Supplementary note: sequence edits to a 71-residue minibinder against a plasmid stabilization protein

Target, plasmid stabilization protein from an unclassified euryarchaeote (possibly one domain of it): MGPRAVAAEKALQPKQRKKLEWWIARLKQDAFAGDQIPKALIPPQLATRSGLPAPIANAWRFELPLAHRGVYTVQSTPGIGAVVLILEILSHKDYDRLFGYG
Starting binder: MIVRVKLNDKYDAIIEFKLDDSGDPTKFDAALKELIDRKTGELVAVTDILFQISGLTAEQIIETIKRIWNQ

Structure prediction before any mutation:
Amino acid sequence: MGPRAVAAEKALQPKQRKKLEWWIARLKQDAFAGDQIPKALIPPQLATRSGLPAPIANAWRFELPLAHRGVYTVQSTPGIGAVVLILEILSHKDYDRLFGYG
Amino acid sequence: MIVRVKLNDKYDAIIEFKLDDSGDPTKFDAALKELIDRKTGELVAVTDILFQISGLTAEQIIETIKRIWNQ
């Protein structure tokens, strides 16, 4: 999880943490179980906030209790397969701010 | 298990490994806990990654993280 996701994880209530663990297990089985974010709506800040050197090619989201959302990307790695990178865990307001819903 | 590895000229990563649920002692889940600026030693442009696939060894995870941050 990214540093913002780690900080948000520390602030999560127990039921949010349980649901996050459920989602992590689910994504191990199916990396595409979340909702795909249209490519045109992926903010470039998503990559730069995570220190990634290139724009993110795909983004996905999942919901947590109390209107929080996790945002992740899937990296295809030759010889390894799909790797899930959870980049952000955001409140409803922070999600809207990041994705430009102002 | 926590390991510090060099990603590139700019960053070191602090990676935490936990055995995954497969029962295979060579397979791990990983979280990238910190990125450290190599020049200053401080947390700068910090990110964290959760690698959640079955069948990855610690070496594979480290190489994947290096590849992502070096393209």
């Amino acid at each position: 999880m990214g540093p913002r996701a780690v900080a948000a994880e520390k602030a999560l209530q127990p039921k949010q943490r349980k649901k996050l663990e459920w989602w992590i297990a689910r994504l191990k089985q199916d990396a595409f179980a979340g909702d795909q974010i249209p490519k045109a709506l992926i903010p470039p800040q998503l990559a730069t906030r995570s220190g990634l050197p290139a724009p993110i090619a795909n983004a996905w989201r999942f919901e947590l209790p109390l209107a929080h959302r996790g945002v992740y990307t899937v990296q295809s790695t030759p010889g390894i397969g799909a790797v899930v990178l959870i980049l952000e865990i955001l409140s409803h307001k922070d999600y809207d701010r990041l994705f430009g819903y102002g | 298990m926590i390991v510090r590895v060099k990603l590139n000229d700019k960053y070191d990563a602090i990676i935490e490994f936990k055995l995954d649920d497969s029962g295979d002692p060579t397979k791990f889940d990983a979280a990238l806990k910190e990125l450290i600026d190599r020049k200053t030693g401080e947390l700068v442009a910090v990110t964290d990654i959760l690698f959640q696939i079955s069948g990855l060894t610690a070496e594979q995870i480290i190489e994947t993280i290096k590849r992502i941050w070096n393209q």

The target site combines several surfaces. Helices supply G2, P3, V6, E9, L20, I24, L27, K28, R49 and S50. Strands supply Q75, T77, I80, A82, V83, V84, L85, I86, L87 and I89, and loops add M1, A31, G51, L52, P53 and P78. Much of this surface is greasy, with E9 and K28 bringing opposite charges. Structures and binding outcomes alike are computer predictions here; nothing was measured, and whether any design binds is unknown. The starting binder was not placed on the target with confidence, so its contacts could not be read. Each variant below was built on the running best and compared with it.

The first variant combined A45L and I49D, both in the binder's fourth strand, with L56P in a loop. It ranked worse than the starting design, which stayed the running best. No reliable placement was available before or after, so no contact explains the result. I49D swapped a greasy side chain for a charged one, a plausible cost beside a greasy surface, but the three edits were not separated.

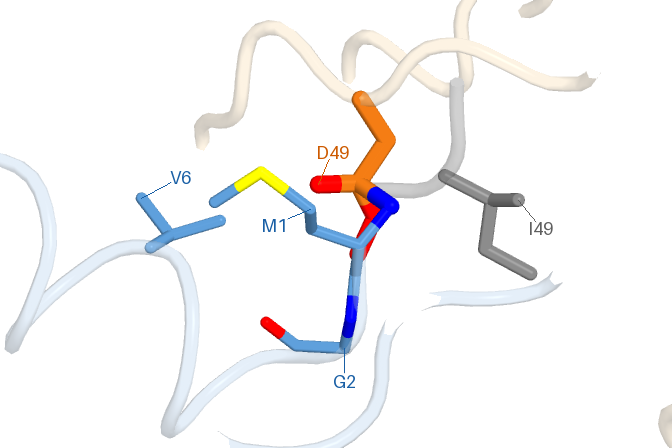
Close-up of I49D, with the old side chain gray, the new one orange and target residues M1, G2 and V6 blue; the old binder is laid onto the new pose. Dashes in these pictures mark polar contacts in a single prediction; only those that persist from model to model count as bonds in the text.

The second variant carried D29N in strand 3, and V46I and L50P in strand 4. It was a poorer predicted binder, and none of its edits was kept. The contacts were again unreadable. Proline lacks the backbone N–H that strands use for pairing, so L50P may have disturbed strand 4; the shared result cannot confirm that.

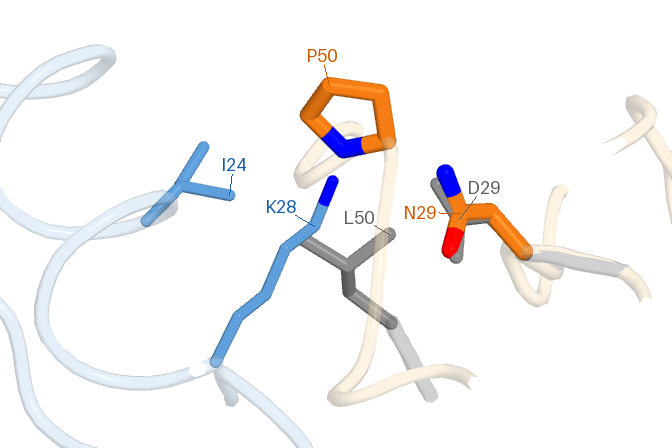
Close-up of L50P and D29N, with target residues I24 and K28; the old binder is laid onto the new pose.

The third variant made one edit, L32F, in strand 3. It was predicted to be harmless, ranking about level with the running best, and was not carried forward. Leucine and phenylalanine are both greasy, which may be why the swap mattered little, though no dependable contact was seen for either.

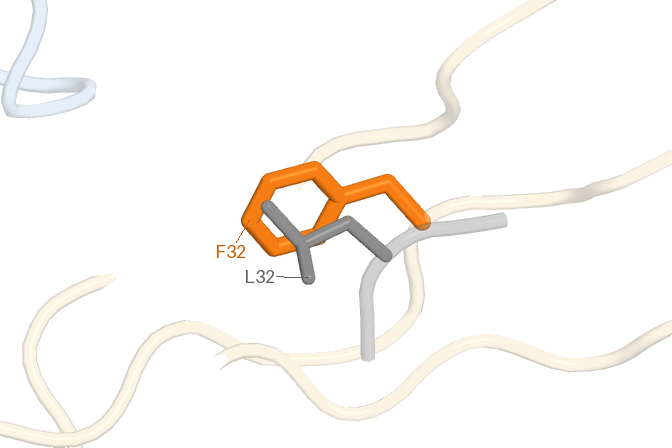
Close-up of L32F; no target residue is close enough to be drawn.

The fourth variant joined L32F to two strand 4 edits, T47I and L50D. Together they were expected to reduce affinity, and the starting design remained the running best. L32F alone had made no clear difference, so suspicion falls on the other two or on the combination. The charge of D50 in place of a greasy leucine is one possible reason, but without a trustworthy pose it stays a guess.

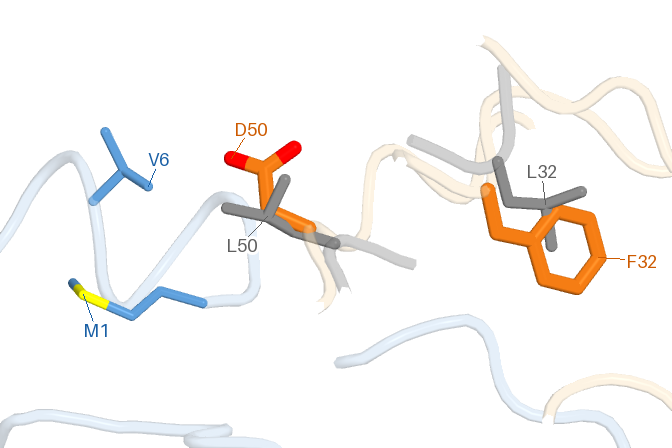
Close-up of L50D and L32F, with target residues M1 and V6; the old binder is laid onto the new pose.

The fifth variant changed only W69, near the end of the binder's helix, by W69D. The edit was predicted to be harmful and was dropped. As a single edit, it ties the loss to this position. A large aromatic side chain became a small charged one, which probably suits a greasy surface less well, although the contacts themselves could not be read.

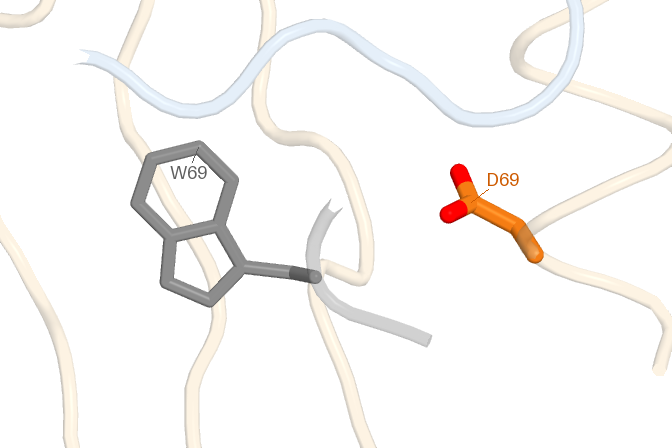
Close-up of W69D, with the old binder laid onto the new pose; no target residue is close enough to be drawn.

The sixth variant made the single edit Q52L, in the loop after strand 4. It was a better predicted binder and became the running best. The model now placed the binder with enough confidence to read contacts: L52 packed against the target's I24, L27 and V84, and its backbone hydrogen-bonded to that of V84. In this background, a greasy side chain among greasy neighbors probably helped, though Q52's earlier contacts are unknown.

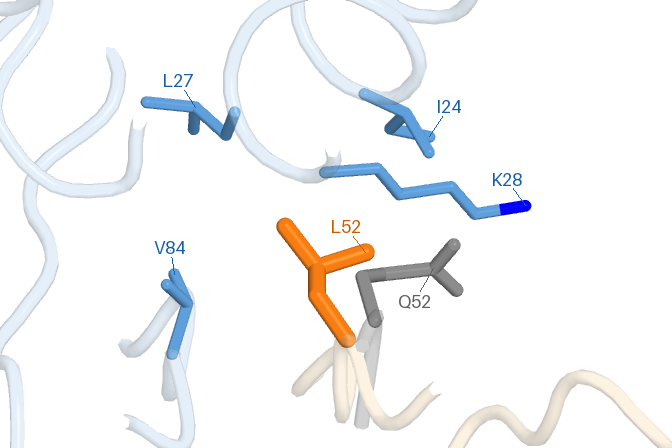
Close-up of Q52L, with target residues I24, L27, K28 and V84.

The seventh variant added D48H, in strand 4, and S54P, in a loop. The pair was predicted to be helpful, and both edits were carried forward with Q52L. The contacts explain little. Residue 48 had only a marginal contact with the target's I86 before and after, while P54 gained a slight one with A82 where S54 had none. Elsewhere, L43 lost its packing on R4 and T64 its packing on I80. Removing the negative charge of D48 from a site that includes the acidic E9 may have helped, but the two edits were not tested apart.

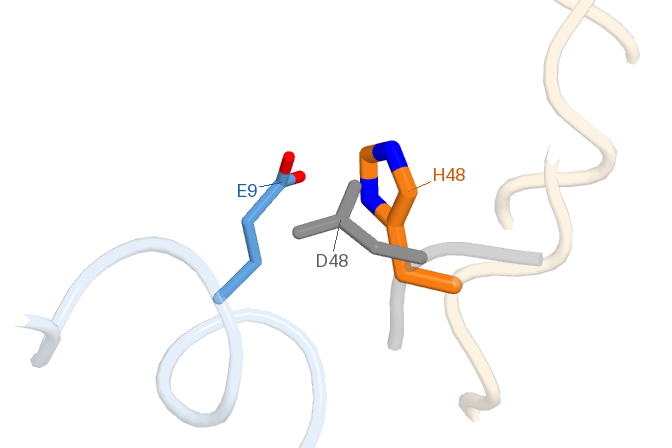
Close-up of D48H, with target residue E9.

The eighth variant edited two neighbors in the helix, I68S and W69I. It ranked far worse, and the running best was unchanged. Beforehand, I68 packed on the target's Q75, while the W69 side chain hydrogen-bonded to the backbone of S50 and G51 and packed on L52 and L85. Afterwards the binder was no longer placed with confidence. Isoleucine cannot make a side-chain hydrogen bond, which may account for part of the loss; I68S may account for some too.

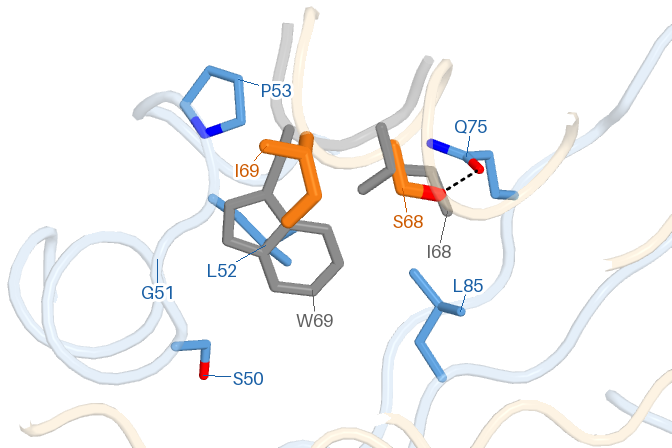
Close-up of W69I and I68S, with target residues S50, G51, L52, P53, Q75 and L85.

The ninth variant made one edit, I2T, in strand 1. It ranked about the same, so the running best stood without it. Neither I2 nor T2 held a lasting contact with the target, but the modelled pose shifted. K33 gained a salt bridge with E9, and I49 gained packing on I24 and a backbone pairing with I86. In exchange, L50 lost its packing on I86 and its backbone pairing there, and F51 lost its packing on L85. The gains and losses may roughly have cancelled.

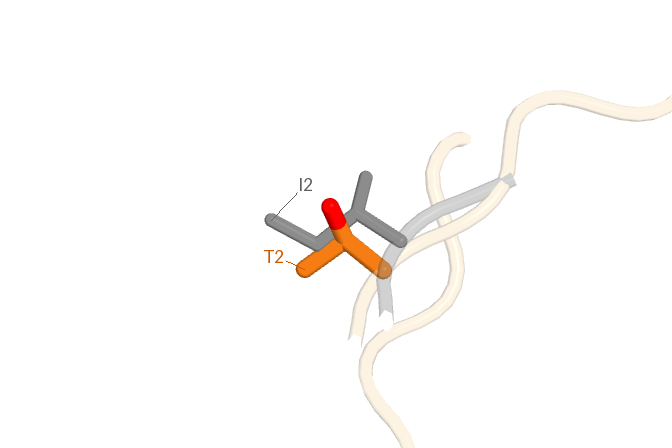
Close-up of I2T; no target residue is close enough to be drawn.

The tenth variant combined D29I in strand 3 with L50R and F51V in strand 4. It was expected to reduce affinity and was set aside. D29 had formed a salt bridge with the target's K28; I29 made only glancing contact with it. R50 gained a salt bridge with E9 while keeping L50's packing on I86 and backbone pairing there, and V51 still packed on L85, as F51 had. Around them, H48 gained packing on A5 and W69 on P53, but Y11 lost G51, and W69 lost its hydrogen bond to the S50 backbone and its packing on L85. Losing the charge pair with K28 is one possible reason, though the edits share the outcome.

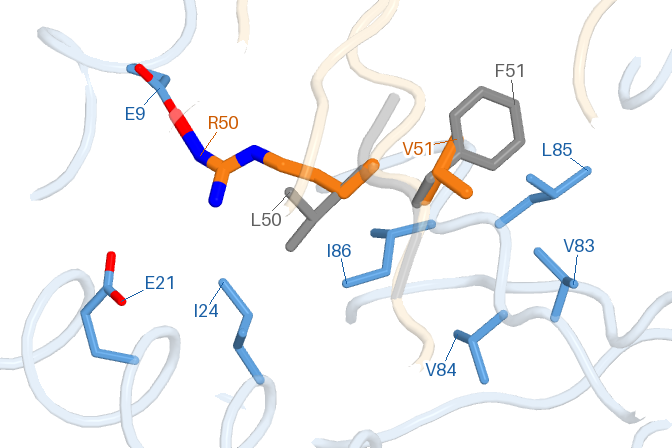
Close-up of L50R and F51V, with target residues E9, E21, I24, V83, V84, L85 and I86.

The eleventh variant made the single edit T47I, in strand 4. It ranked far better and was carried forward. T47 had no stable target contact; I47 packed on S50 and L87. The pose also shifted: L43 gained packing on V6, V46 on E9, and H48 a backbone pairing with I86. L50 lost its own backbone pairing with I86, F51 lost L85, and L52 lost I24. Isoleucine is greasier than threonine, which probably suits L87, and the wider rearrangement may have contributed.

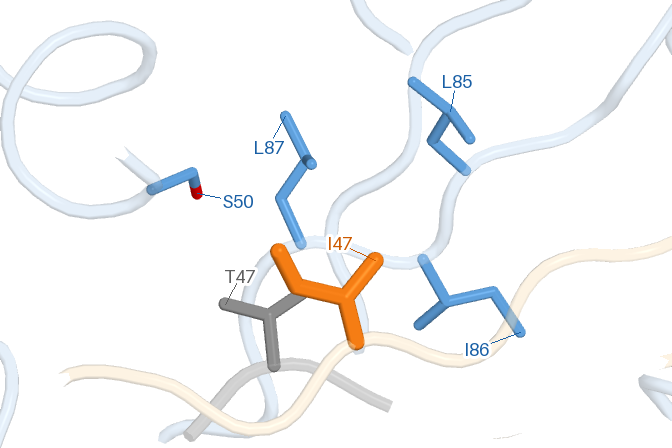
Close-up of T47I, with target residues S50, L85, I86 and L87; the old binder is laid onto the new pose.

The twelfth variant brought three loop edits, L43N, L52F and Q71I. It was a far poorer predicted binder, and none was kept. L43 had packed on V6, but N43 found no steady partner. L52 had packed on K28 and A82, whereas F52 packed on V83. Q71 had hydrogen-bonded to Q75, and I71 held nothing. In a shifted pose, K33 gained a salt bridge with E9, I68 packing on Q75 and N70 packing on P53, while Y11 lost G51 and both V46 and H48 lost E9. Polar N43 was probably a poor match for greasy V6, but the blame cannot be divided.

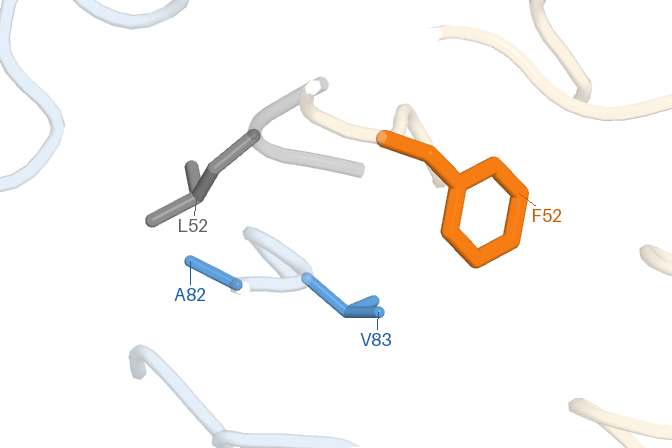
Close-up of L52F, with target residues A82 and V83; the old binder is laid onto the new pose.

The thirteenth variant carried D29F in strand 3, L43I in the loop before strand 4, and W69L in the helix. Together they were predicted to be strongly harmful, and the running best held. F29 packed on I24 but gave up D29's salt bridge and packing with K28. I43 lost L43's contact with V6. L69 just grazed L52 and P53, where W69 had hydrogen-bonded to the S50 backbone and packed on G51, L52 and L85. The pose shifted: I49 gained S50 and L87, and L50 a backbone pairing with I86, while Y11 lost G51 and V46 lost V6 and E9. Leucine cannot replace tryptophan's side-chain hydrogen bond, a likely part of the loss, with the other edits possibly adding to it.

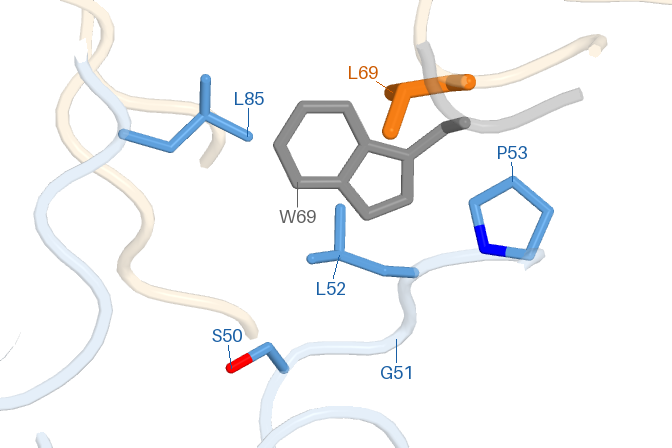
Close-up of W69L, with target residues S50, G51, L52, P53 and L85.

The fourteenth variant changed one helix residue, I68M. It was predicted to be harmless and was not adopted. I68 packed on L85; M68 kept that contact and added V83. Both side chains are greasy, which probably explains why they were nearly interchangeable.

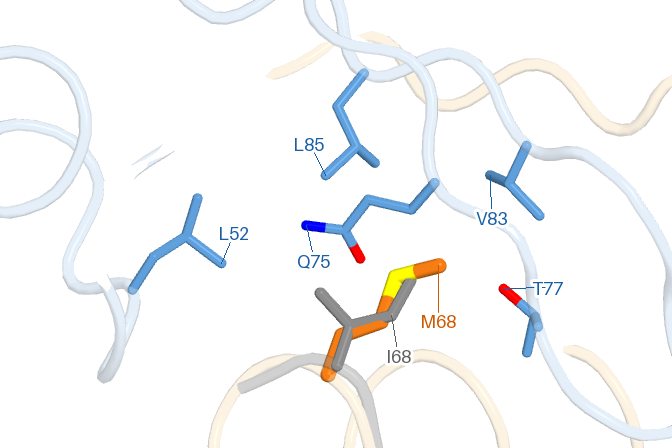
Close-up of I68M, with target residues L52, Q75, T77, V83 and L85.

The fifteenth variant combined I2T in strand 1 with K33M and E34Q in strand 3. It ranked better, and all three edits were carried forward. The contacts do not explain why. Residues 2 and 33 had no lasting target contact before or after, E34 lost only a faint touch on K10, and L50 lost its packing on K28. I2T alone had been neutral in an earlier background, so the benefit cannot be assigned to any one edit.

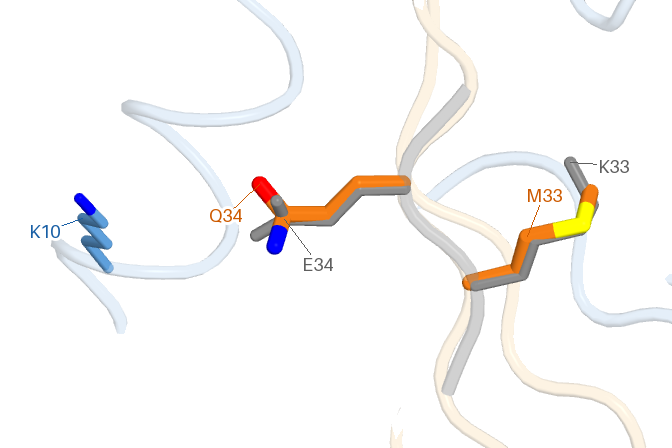
Close-up of E34Q and K33M, with target residue K10.

The sixteenth variant made one edit, Y11L, in strand 2. It left the predicted affinity about level, and Y11 was retained. Both side chains packed on the target's G51, so the preserved contact probably explains the small effect; the aromatic ring seems not to be essential here.

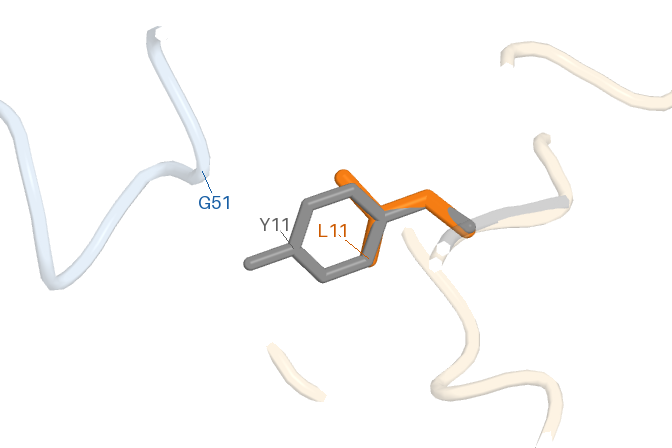
Close-up of Y11L, with target residue G51.

The seventeenth variant joined M33L in strand 3, L52Q in the loop after strand 4, and Q60E in the helix. It ranked about the same, and the running best was kept. Residues 33 and 60 had no steady target contact in either form. L52 had packed on K28, A31 and A82; Q52 kept K28 and A82, and its side chain hydrogen-bonded to the backbone of L27 and K28. Elsewhere, V44 lost its backbone pairing with G2 and I68 its packing on T77. The new hydrogen bonds may have offset the lost contacts.

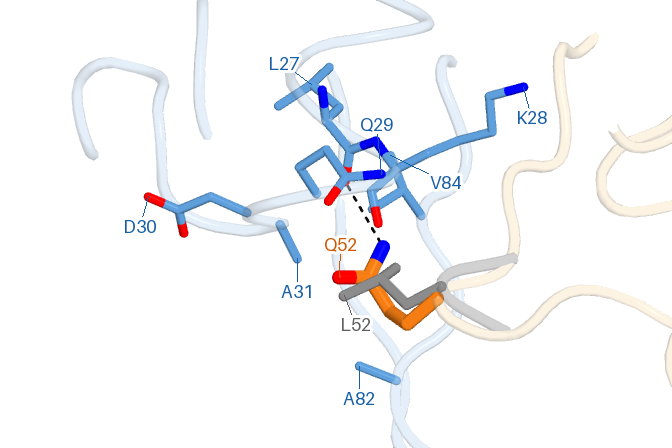
Close-up of L52Q, with target residues L27, K28, Q29, D30, A31, A82 and V84.

The overall best was therefore the fifteenth variant, carrying Q52L, D48H, S54P, T47I, I2T, K33M and E34Q. It ranked far better than the starting design, and its modelled interface was confident.

Final binder: MTVRVKLNDKYDAIIEFKLDDSGDPTKFDAALMQLIDRKTGELVAVIHILFLIPGLTAEQIIETIKRIWNQ

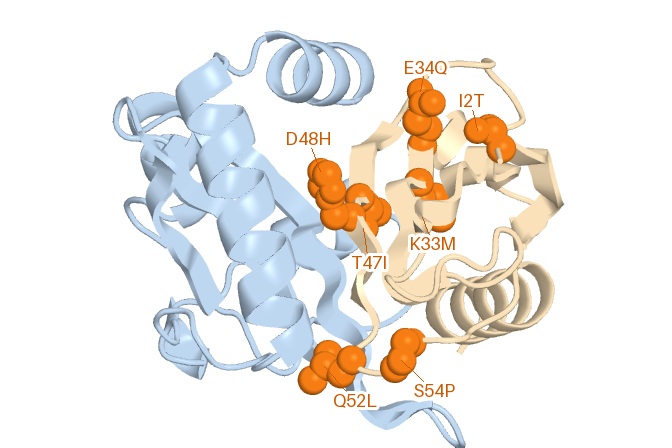
The whole final complex, with the target pale blue, the binder pale orange and the side chains that differ from the start shown as orange spheres.

What the predictions favor is a binder whose fourth strand lies along the target with mostly greasy side chains. In the final model, I47 packs on S50 and L87, I49 on L85, L50 on I24, L27, V84 and I86, and F51 on I80 and V83. Backbone pairings join V44 to G2, H48 to I86 and L50 to V84. Isoleucine at 47 has the clearest support. At 50, proline, aspartate and arginine all appeared in losing combinations, so keeping leucine is prudent, though none was tested alone.

Position 69 favors tryptophan, which packs on G51, L52 and L85 and hydrogen-bonds to the S50 backbone. Aspartate there was harmful by itself, and isoleucine and leucine appeared in variants that ranked far worse. Position 68 accepts isoleucine or methionine; serine is doubtful. Position 11 accepts tyrosine or leucine against G51.

Near the charged residues, D29 pairs with K28 and H48 hydrogen-bonds to E9. Replacements for D29 lost only in company, so keeping its negative charge is a cautious choice. L43, packing on V6, also looks worth keeping, with the same doubt. Position 52 helped as leucine early on, yet glutamine was tolerated later alongside other edits, so it needs a side chain that either packs or hydrogen-bonds there, not strictly a greasy one. The main things to avoid are losing the tryptophan at 69 and, more tentatively, placing charge or proline within the greasy part of strand 4.